The surface covered by this nanobody lay on a bacterial DUF4440 domain-containing protein, where two helical stretches and their adjoining loops came together. It was a mixed patch, with alanines, a valine, a phenylalanine and a proline set among acidic and basic side chains.

The target sequence was: MPSKLLPFLLFLGLSCGTVYGQTKRPKTSAAPAPQAAAPYKAAAQGELYQKVAKLDAEMFAAFNAKDVDKLMSYFAENVEFYHDKGGLSNFSQTKEGFARLFAQTPDISRTLVAGSLEVYPVKEYGAMHIGVHRFCHVENGKDDCGNSKFVMVWQQQGDAWKITRVVSYDH

The starting nanobody, 113 residues long, was: DVQLVESGGGLVQPGGSLRLSCAASESIAGVKILAWYRQGPGEQRELVAVIFRSGSTYYADSVKGRFTISRDNAKNMVYLLMSNLRPEDTAVYYCNRGKTRPWGQGTQVTVSS

Co-folded model of the target and the binder:
Amino acid sequence: MPSKLLPFLLFLGLSCGTVYGQTKRPKTSAAPAPQAAAPYKAAAQGELYQKVAKLDAEMFAAFNAKDVDKLMSYFAENVEFYHDKGGLSNFSQTKEGFARLFAQTPDISRTLVAGSLEVYPVKEYGAMHIGVHRFCHVENGKDDCGNSKFVMVWQQQGDAWKITRVVSYDH
Amino acid sequence: DVQLVESGGGLVQPGGSLRLSCAASESIAGVKILAWYRQGPGEQRELVAVIFRSGSTYYADSVKGRFTISRDNAKNMVYLLMSNLRPEDTAVYYCNRGKTRPWGQGTQVTVSS
Repeated sequence: MPSKLLPFLLFLGLSCGTVYGQTKRPKTSAAPAPQAAAPYKAAAQGELYQKVAKLDAEMFAAFNAKDVDKLMSYFAENVEFYHDKGGLSNFSQTKEGFARLFAQTPDISRTLVAGSLEVYPVKEYGAMHIGVHRFCHVENGKDDCGNSKFVMVWQQQGDAWKITRVVSYDH
Repeated sequence: DVQLVESGGGLVQPGGSLRLSCAASESIAGVKILAWYRQGPGEQRELVAVIFRSGSTYYADSVKGRFTISRDNAKNMVYLLMSNLRPEDTAVYYCNRGKTRPWGQGTQVTVSS
């Protein structure tokens, strides 16, 4: 397979689901995220935070339903998707990667890790959407789950919001 | 559950063409993903082509440019048009909605000089 599509599948399916875990996942670094000062907590409960939390939930409901067309509707045509193991993908390569993942691992599911969501404005552009998510699927009759970190940059395009950048890491 | 039945395989010479059919027992109009897979002798089953409800497609590199997947929602059919066939395309071909349902019996394609 071409390297770009293989790494995309690793990002979404294999890394989430491996029993071996990522070297960073088995570490005991899992202290709860530090509580920010009052401004951090206020930002986490503000209007922008609520909007991005809703976008996350809606987009990954489409992912969990395996609705590739609805899922891709959240992406800008000029998206750049950076994966620490998969490299750079454009819009069509991202769609192809999801298509392959859903056909090969149709039971894959995604959950946002509770308390991990951070949202920051990008002045006159949109928002930074940061967090940890868990991907699970069944492999050899057992649940196979893994966590990975992400950054997504949303651009507000009138009333619509579209992802223009994804960084997926800590696989 | 939607049952999918493959047909249209056969013996063909290298460079030849063949069209596989996949008949669904229920409507496929709302089915988001339909795909062809194949399993060659001694090999694991591999993804060949995908067609989405939108009509968008994906092809494995080994078949890109030679195979065309299509769907006819009115007839509840999925097709795989295979052109410029090679001996390495020899396999049992399967149709599925991803891999969420039991595999059918498949249809044998044999490419032999």

Structures and outcomes alike were computed, not measured, with each change judged by how a model rated the predicted interface. Residues are numbered sequentially along each chain, without an antibody numbering scheme. Each design was made from the baseline, the best sequence up to that point, and compared with it.

The first design carried V50→Q in the binder's CDR2, the second of its three binding loops. The model could not place the starting nanobody on the target with confidence, so V50 had no known contacts. With glutamine, the nanobody was predicted to be less likely to bind. Its placement was also uncertain, leaving no structural explanation, and V50 was kept.

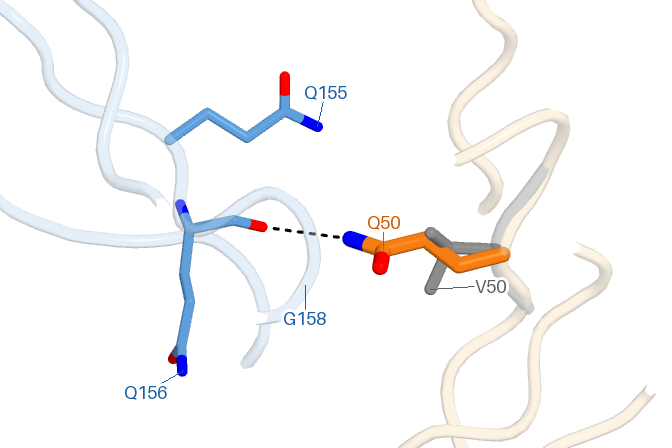
Binder change V50→Q is shown with the old binder laid onto the new pose, the old side chain in gray, the new one in orange and target residues Q155, Q156 and G158 in blue. These views use one predicted model apiece and draw its polar contacts as dashes; a bond that most other predictions lack is treated as absent in the text.

F52→H replaced a CDR2 phenylalanine, likewise without known partners, with a smaller and more polar ring. The model judged this design less likely to bind than the baseline. No dependable pose emerged to show why, and the change was dropped.

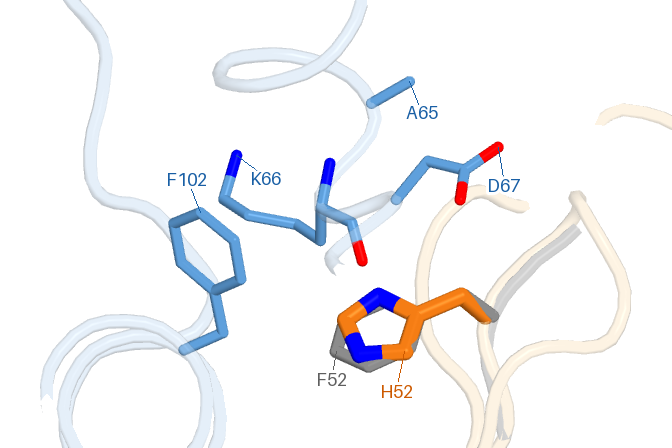
Binder change F52→H is shown with target A65, K66, D67 and F102, the old binder laid onto the new pose.

Further along CDR2, Y58→E put an acid in place of a tyrosine whose contacts were undefined. Binding became less likely, by the model. The complex remained too uncertain to tell whether the lost ring or the added charge mattered, and Y58 stayed.

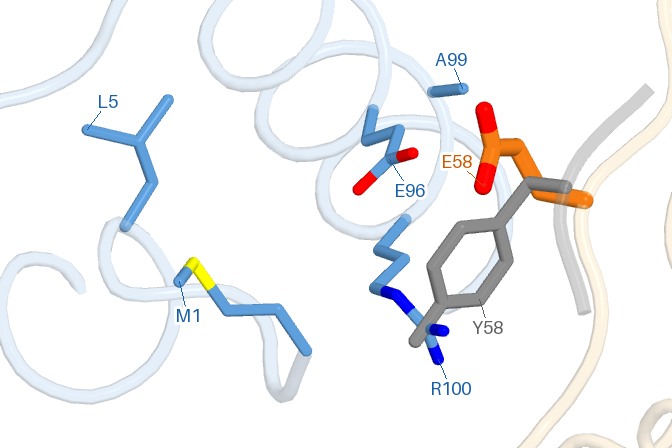
Binder change Y58→E is shown with target M1, L5, E96, A99 and R100.

Y58→R swapped the same unplaced tyrosine for a positive residue. This design also came out less likely to bind in the prediction, again without a trustworthy pose, and was set aside. Since both charges fared worse, the position may have preferred an uncharged aromatic side chain.

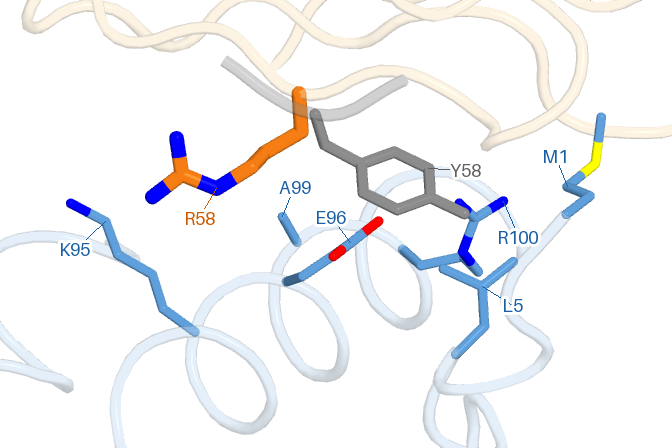
Binder change Y58→R is shown with target M1, L5, K95, E96, A99 and R100.

R53→H exchanged a CDR2 arginine, with no assignable contacts, for a shorter and mostly neutral residue. The predicted likelihood of binding was about the same. The model did not settle on a placement, and the starting sequence remained the baseline.

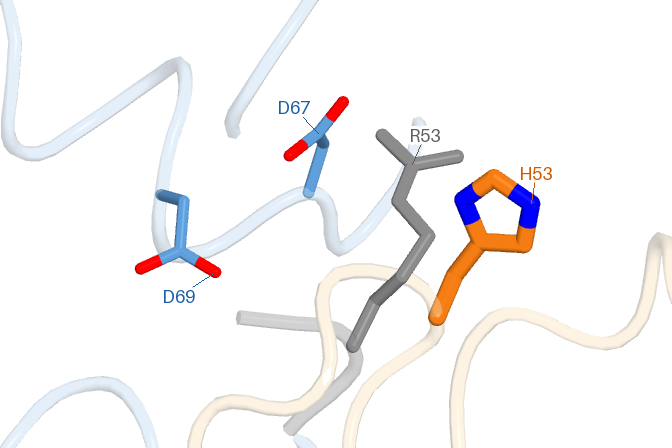
Binder change R53→H is shown with target D67 and D69.

F52→R introduced a long, charged side chain in place of the CDR2 phenylalanine, whose partners were unknown. The model rated the result less likely to bind, and it was discarded. There was no reliable pose to interpret, but the setbacks with both histidine and arginine suggested a preference for a nonpolar residue here.

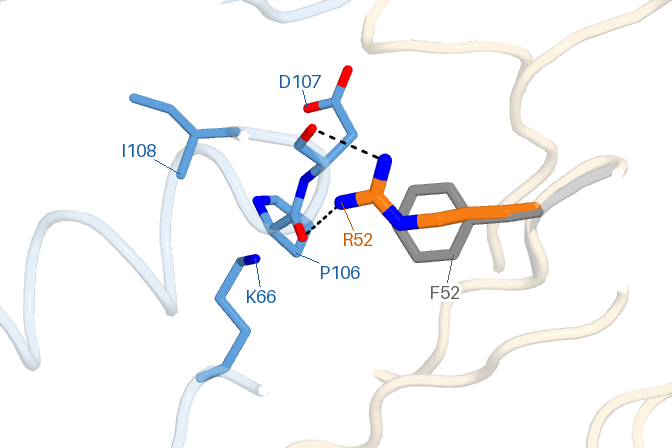
Binder change F52→R is shown with target K66, P106, D107 and I108, the old binder laid onto the new pose.

In CDR1, I33→V removed a single carbon from an isoleucine that had no established partners. By the model, this design was far more likely to bind. The nanobody now took up a well-defined position, with V33 resting against target K66, F102 and A103. The shorter branched side chain may have fitted where isoleucine crowded the surface, although there was no reliable earlier pose for comparison. V33 was carried forward in the new baseline.

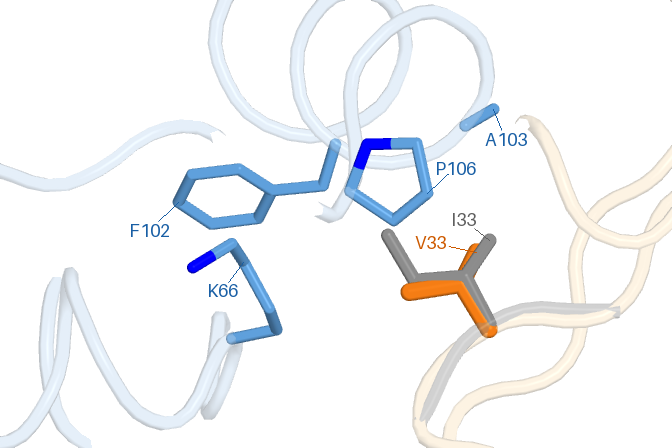
Binder change I33→V is shown with target K66, F102, A103 and P106, the old binder laid onto the new pose.

F52→L altered the CDR2 phenylalanine, which in this baseline lay against target V68, A99 and F102. Binding was predicted to be far more likely, and the design became the baseline. L52 met target V68, D69 and A99, and the nanobody shifted on the surface. Binder K32 gained contact with target D67, while framework residues Y37 and L47 reached target A103 and Q104, respectively. Binder V33 moved off target K66, and binder S56 lost a hydrogen bond to target D69. Leucine probably kept the nonpolar character that histidine and arginine lacked, while its smaller bulk let the framework settle against the helix.

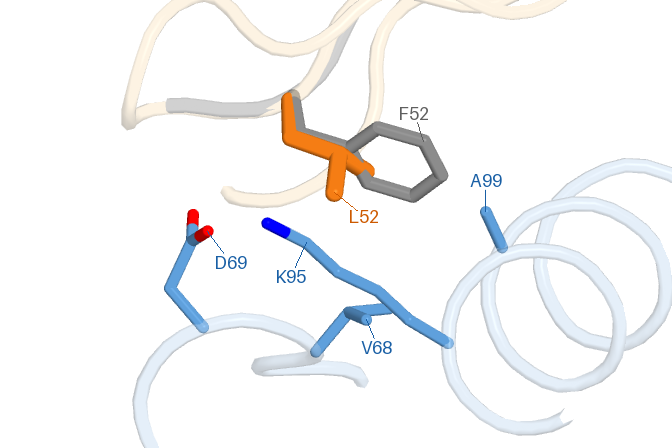
Binder change F52→L is shown with target V68, D69, K95 and A99, the old binder laid onto the new pose.

Y59→G removed the side chain of a CDR2 tyrosine whose backbone formed a hydrogen bond with target R100. The model found the design about as likely to bind as before, so the baseline stood. Glycine preserved that bond, which may explain why the ring was dispensable. Elsewhere, binder V50 and K99 came against target A99 and P106, respectively, and binder T100 lost contact with target D107.

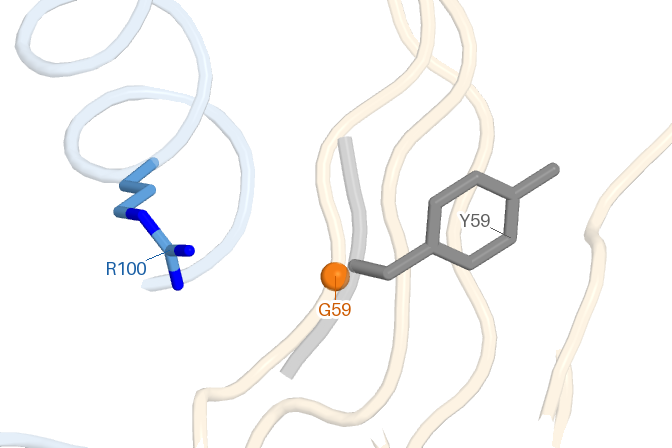
Binder change Y59→G is shown with target R100.

A35→D placed an acid at a CDR1 alanine that only grazed target A103. This nanobody was far less likely to bind, by the model, and A35 was retained. The pose was no longer dependable. A larger, charged group beside the target's alanine would plausibly have been cut off from water with no partner to compensate.

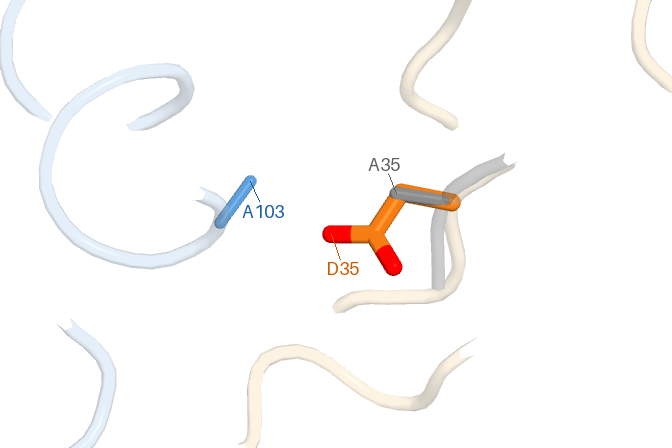
Binder change A35→D is shown with target A103, the variant laid onto the earlier design's pose.

Also in CDR1, K32→L replaced a lysine that lay along target K66 and D67. The predicted likelihood of binding fell sharply, and the change was rejected. The model could not place this variant with confidence. Lysine's flexible chain and positive charge near D67 may have suited this polar loop in a way that leucine could not.

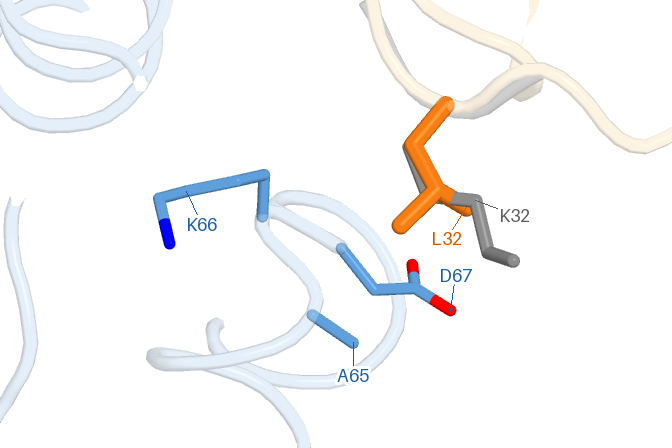
Binder change K32→L is shown with target A65, K66 and D67, the variant laid onto the earlier design's pose.

G98→D/T100→L changed two CDR3 residues, a glycine in faint contact with target F102 and P106 and a threonine resting on target D107. Together they made the nanobody more likely to bind in the model, and both entered the baseline. D98 lay against target K66, and L100 kept the contact with D107. The acid may have complemented the lysine's charge, and leucine may have offered more packing surface, but neither change was tested alone.

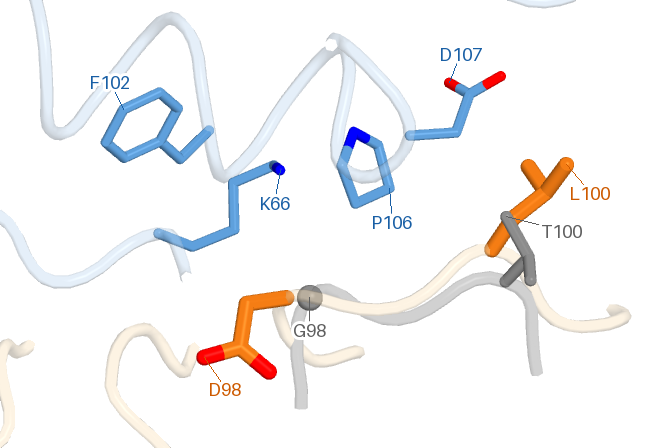
Binder changes G98→D/T100→L are shown with target K66, F102, P106 and D107.

Between those positions, K99→Y substituted an aromatic ring for a lysine that just brushed target P106. The model considered this design less likely to bind, and K99 stayed. Tyrosine made similarly slight contact with the proline. Binder L52 gained contact with target D69, but binder K64 came close to target R100, and repulsion between those positive charges may have contributed to the decline.

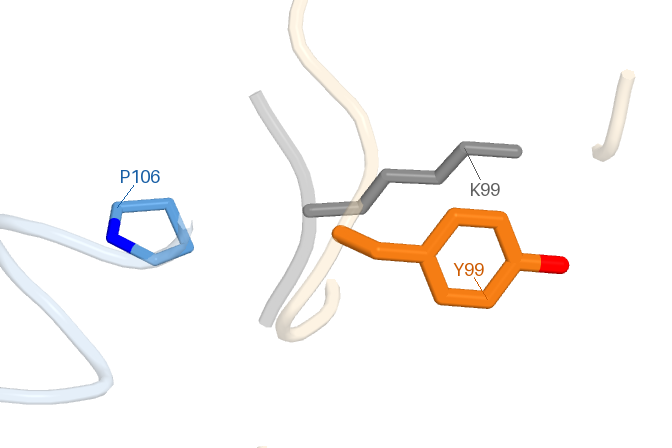
Binder change K99→Y is shown with target P106.

R53→K exchanged one basic residue for another in CDR2, where the arginine had only skimmed target D69. The predicted chance of binding was essentially unchanged, and the baseline was kept. Lysine also made little contact with D69. Along with the earlier histidine result, this suggested a tolerant position at the rim of the interface.

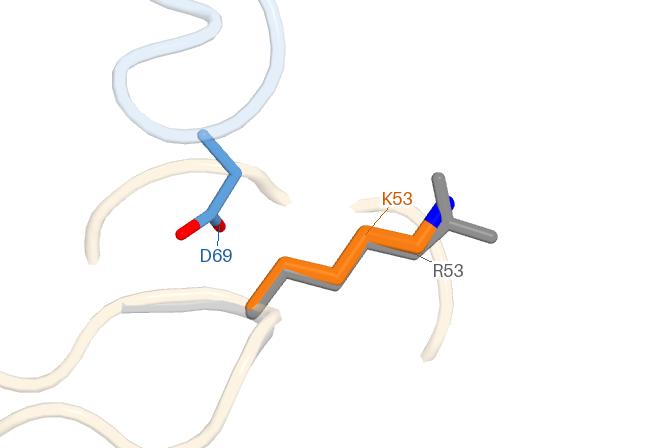
Binder change R53→K is shown with target D69, the old binder laid onto the new pose.

S54→N/Y58→Q altered two CDR2 residues. The serine had hydrogen-bonded to target D69 through both backbone and side chain, and the tyrosine had covered target E96 and A99. By the model, the pair left the nanobody far less likely to bind, and neither was adopted. No reliable pose remained. Asparagine may have disturbed the close fit to D69, or glutamine may have failed to replace the ring, in keeping with the earlier changes at 58, but the effects could not be separated.

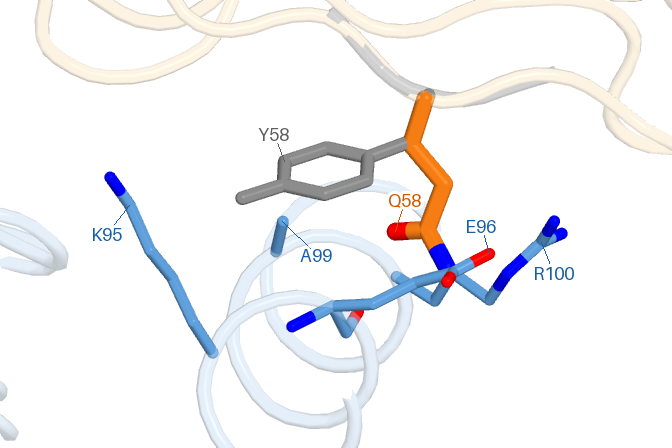
Binder change Y58→Q is shown with target K95, E96, A99 and R100, the variant laid onto the earlier design's pose.

The best design overall carried I33→V/F52→L/G98→D/T100→L. It had a confidently modelled interface and was predicted to be far more likely to bind than the starting nanobody.

Its sequence was: DVQLVESGGGLVQPGGSLRLSCAASESIAGVKVLAWYRQGPGEQRELVAVILRSGSTYYADSVKGRFTISRDNAKNMVYLLMSNLRPEDTAVYYCNRDKLRPWGQGTQVTVSS

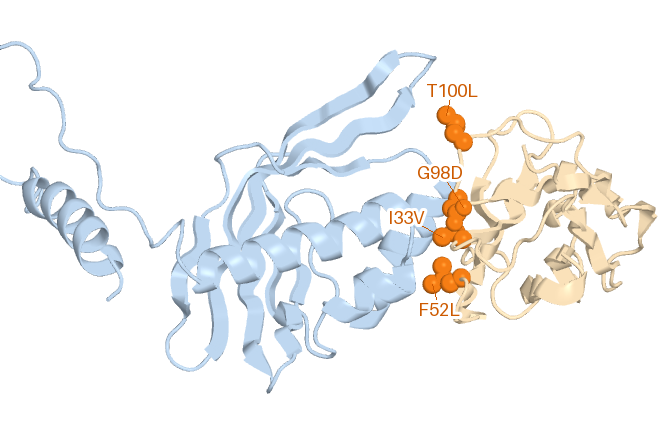
The whole final complex is shown with the target in pale blue, the binder in pale orange and the side chains that differ from the start as orange spheres.

The predictions favored compact nonpolar side chains over the target's hydrophobic residues, with binder V33 on F102 and A103 and binder L52 on V68 and A99. Binder Y37, L47 and V50 also gathered around target A103, with Y37 hydrogen-bonding to its backbone and L47 extending to target R100 and Q104. CDR2 added hydrogen bonds from S54 to target D69, from S56 to target K95 and from the backbone at 59 to target R100, while its aromatic Y58 covered target E96 and A99. Over the target's loops, the model favored binder K32 beside K66 and D67, and the binder pair D98 and L100 against K66 and D107.

Binder positions 53 and 59 tolerated the changes tried. The predictions argued against polar or charged replacements at 50 and 52, an acid at 35, leucine at 32, tyrosine at 99, and giving up the ring at 58, whether alone or together with the serine at 54.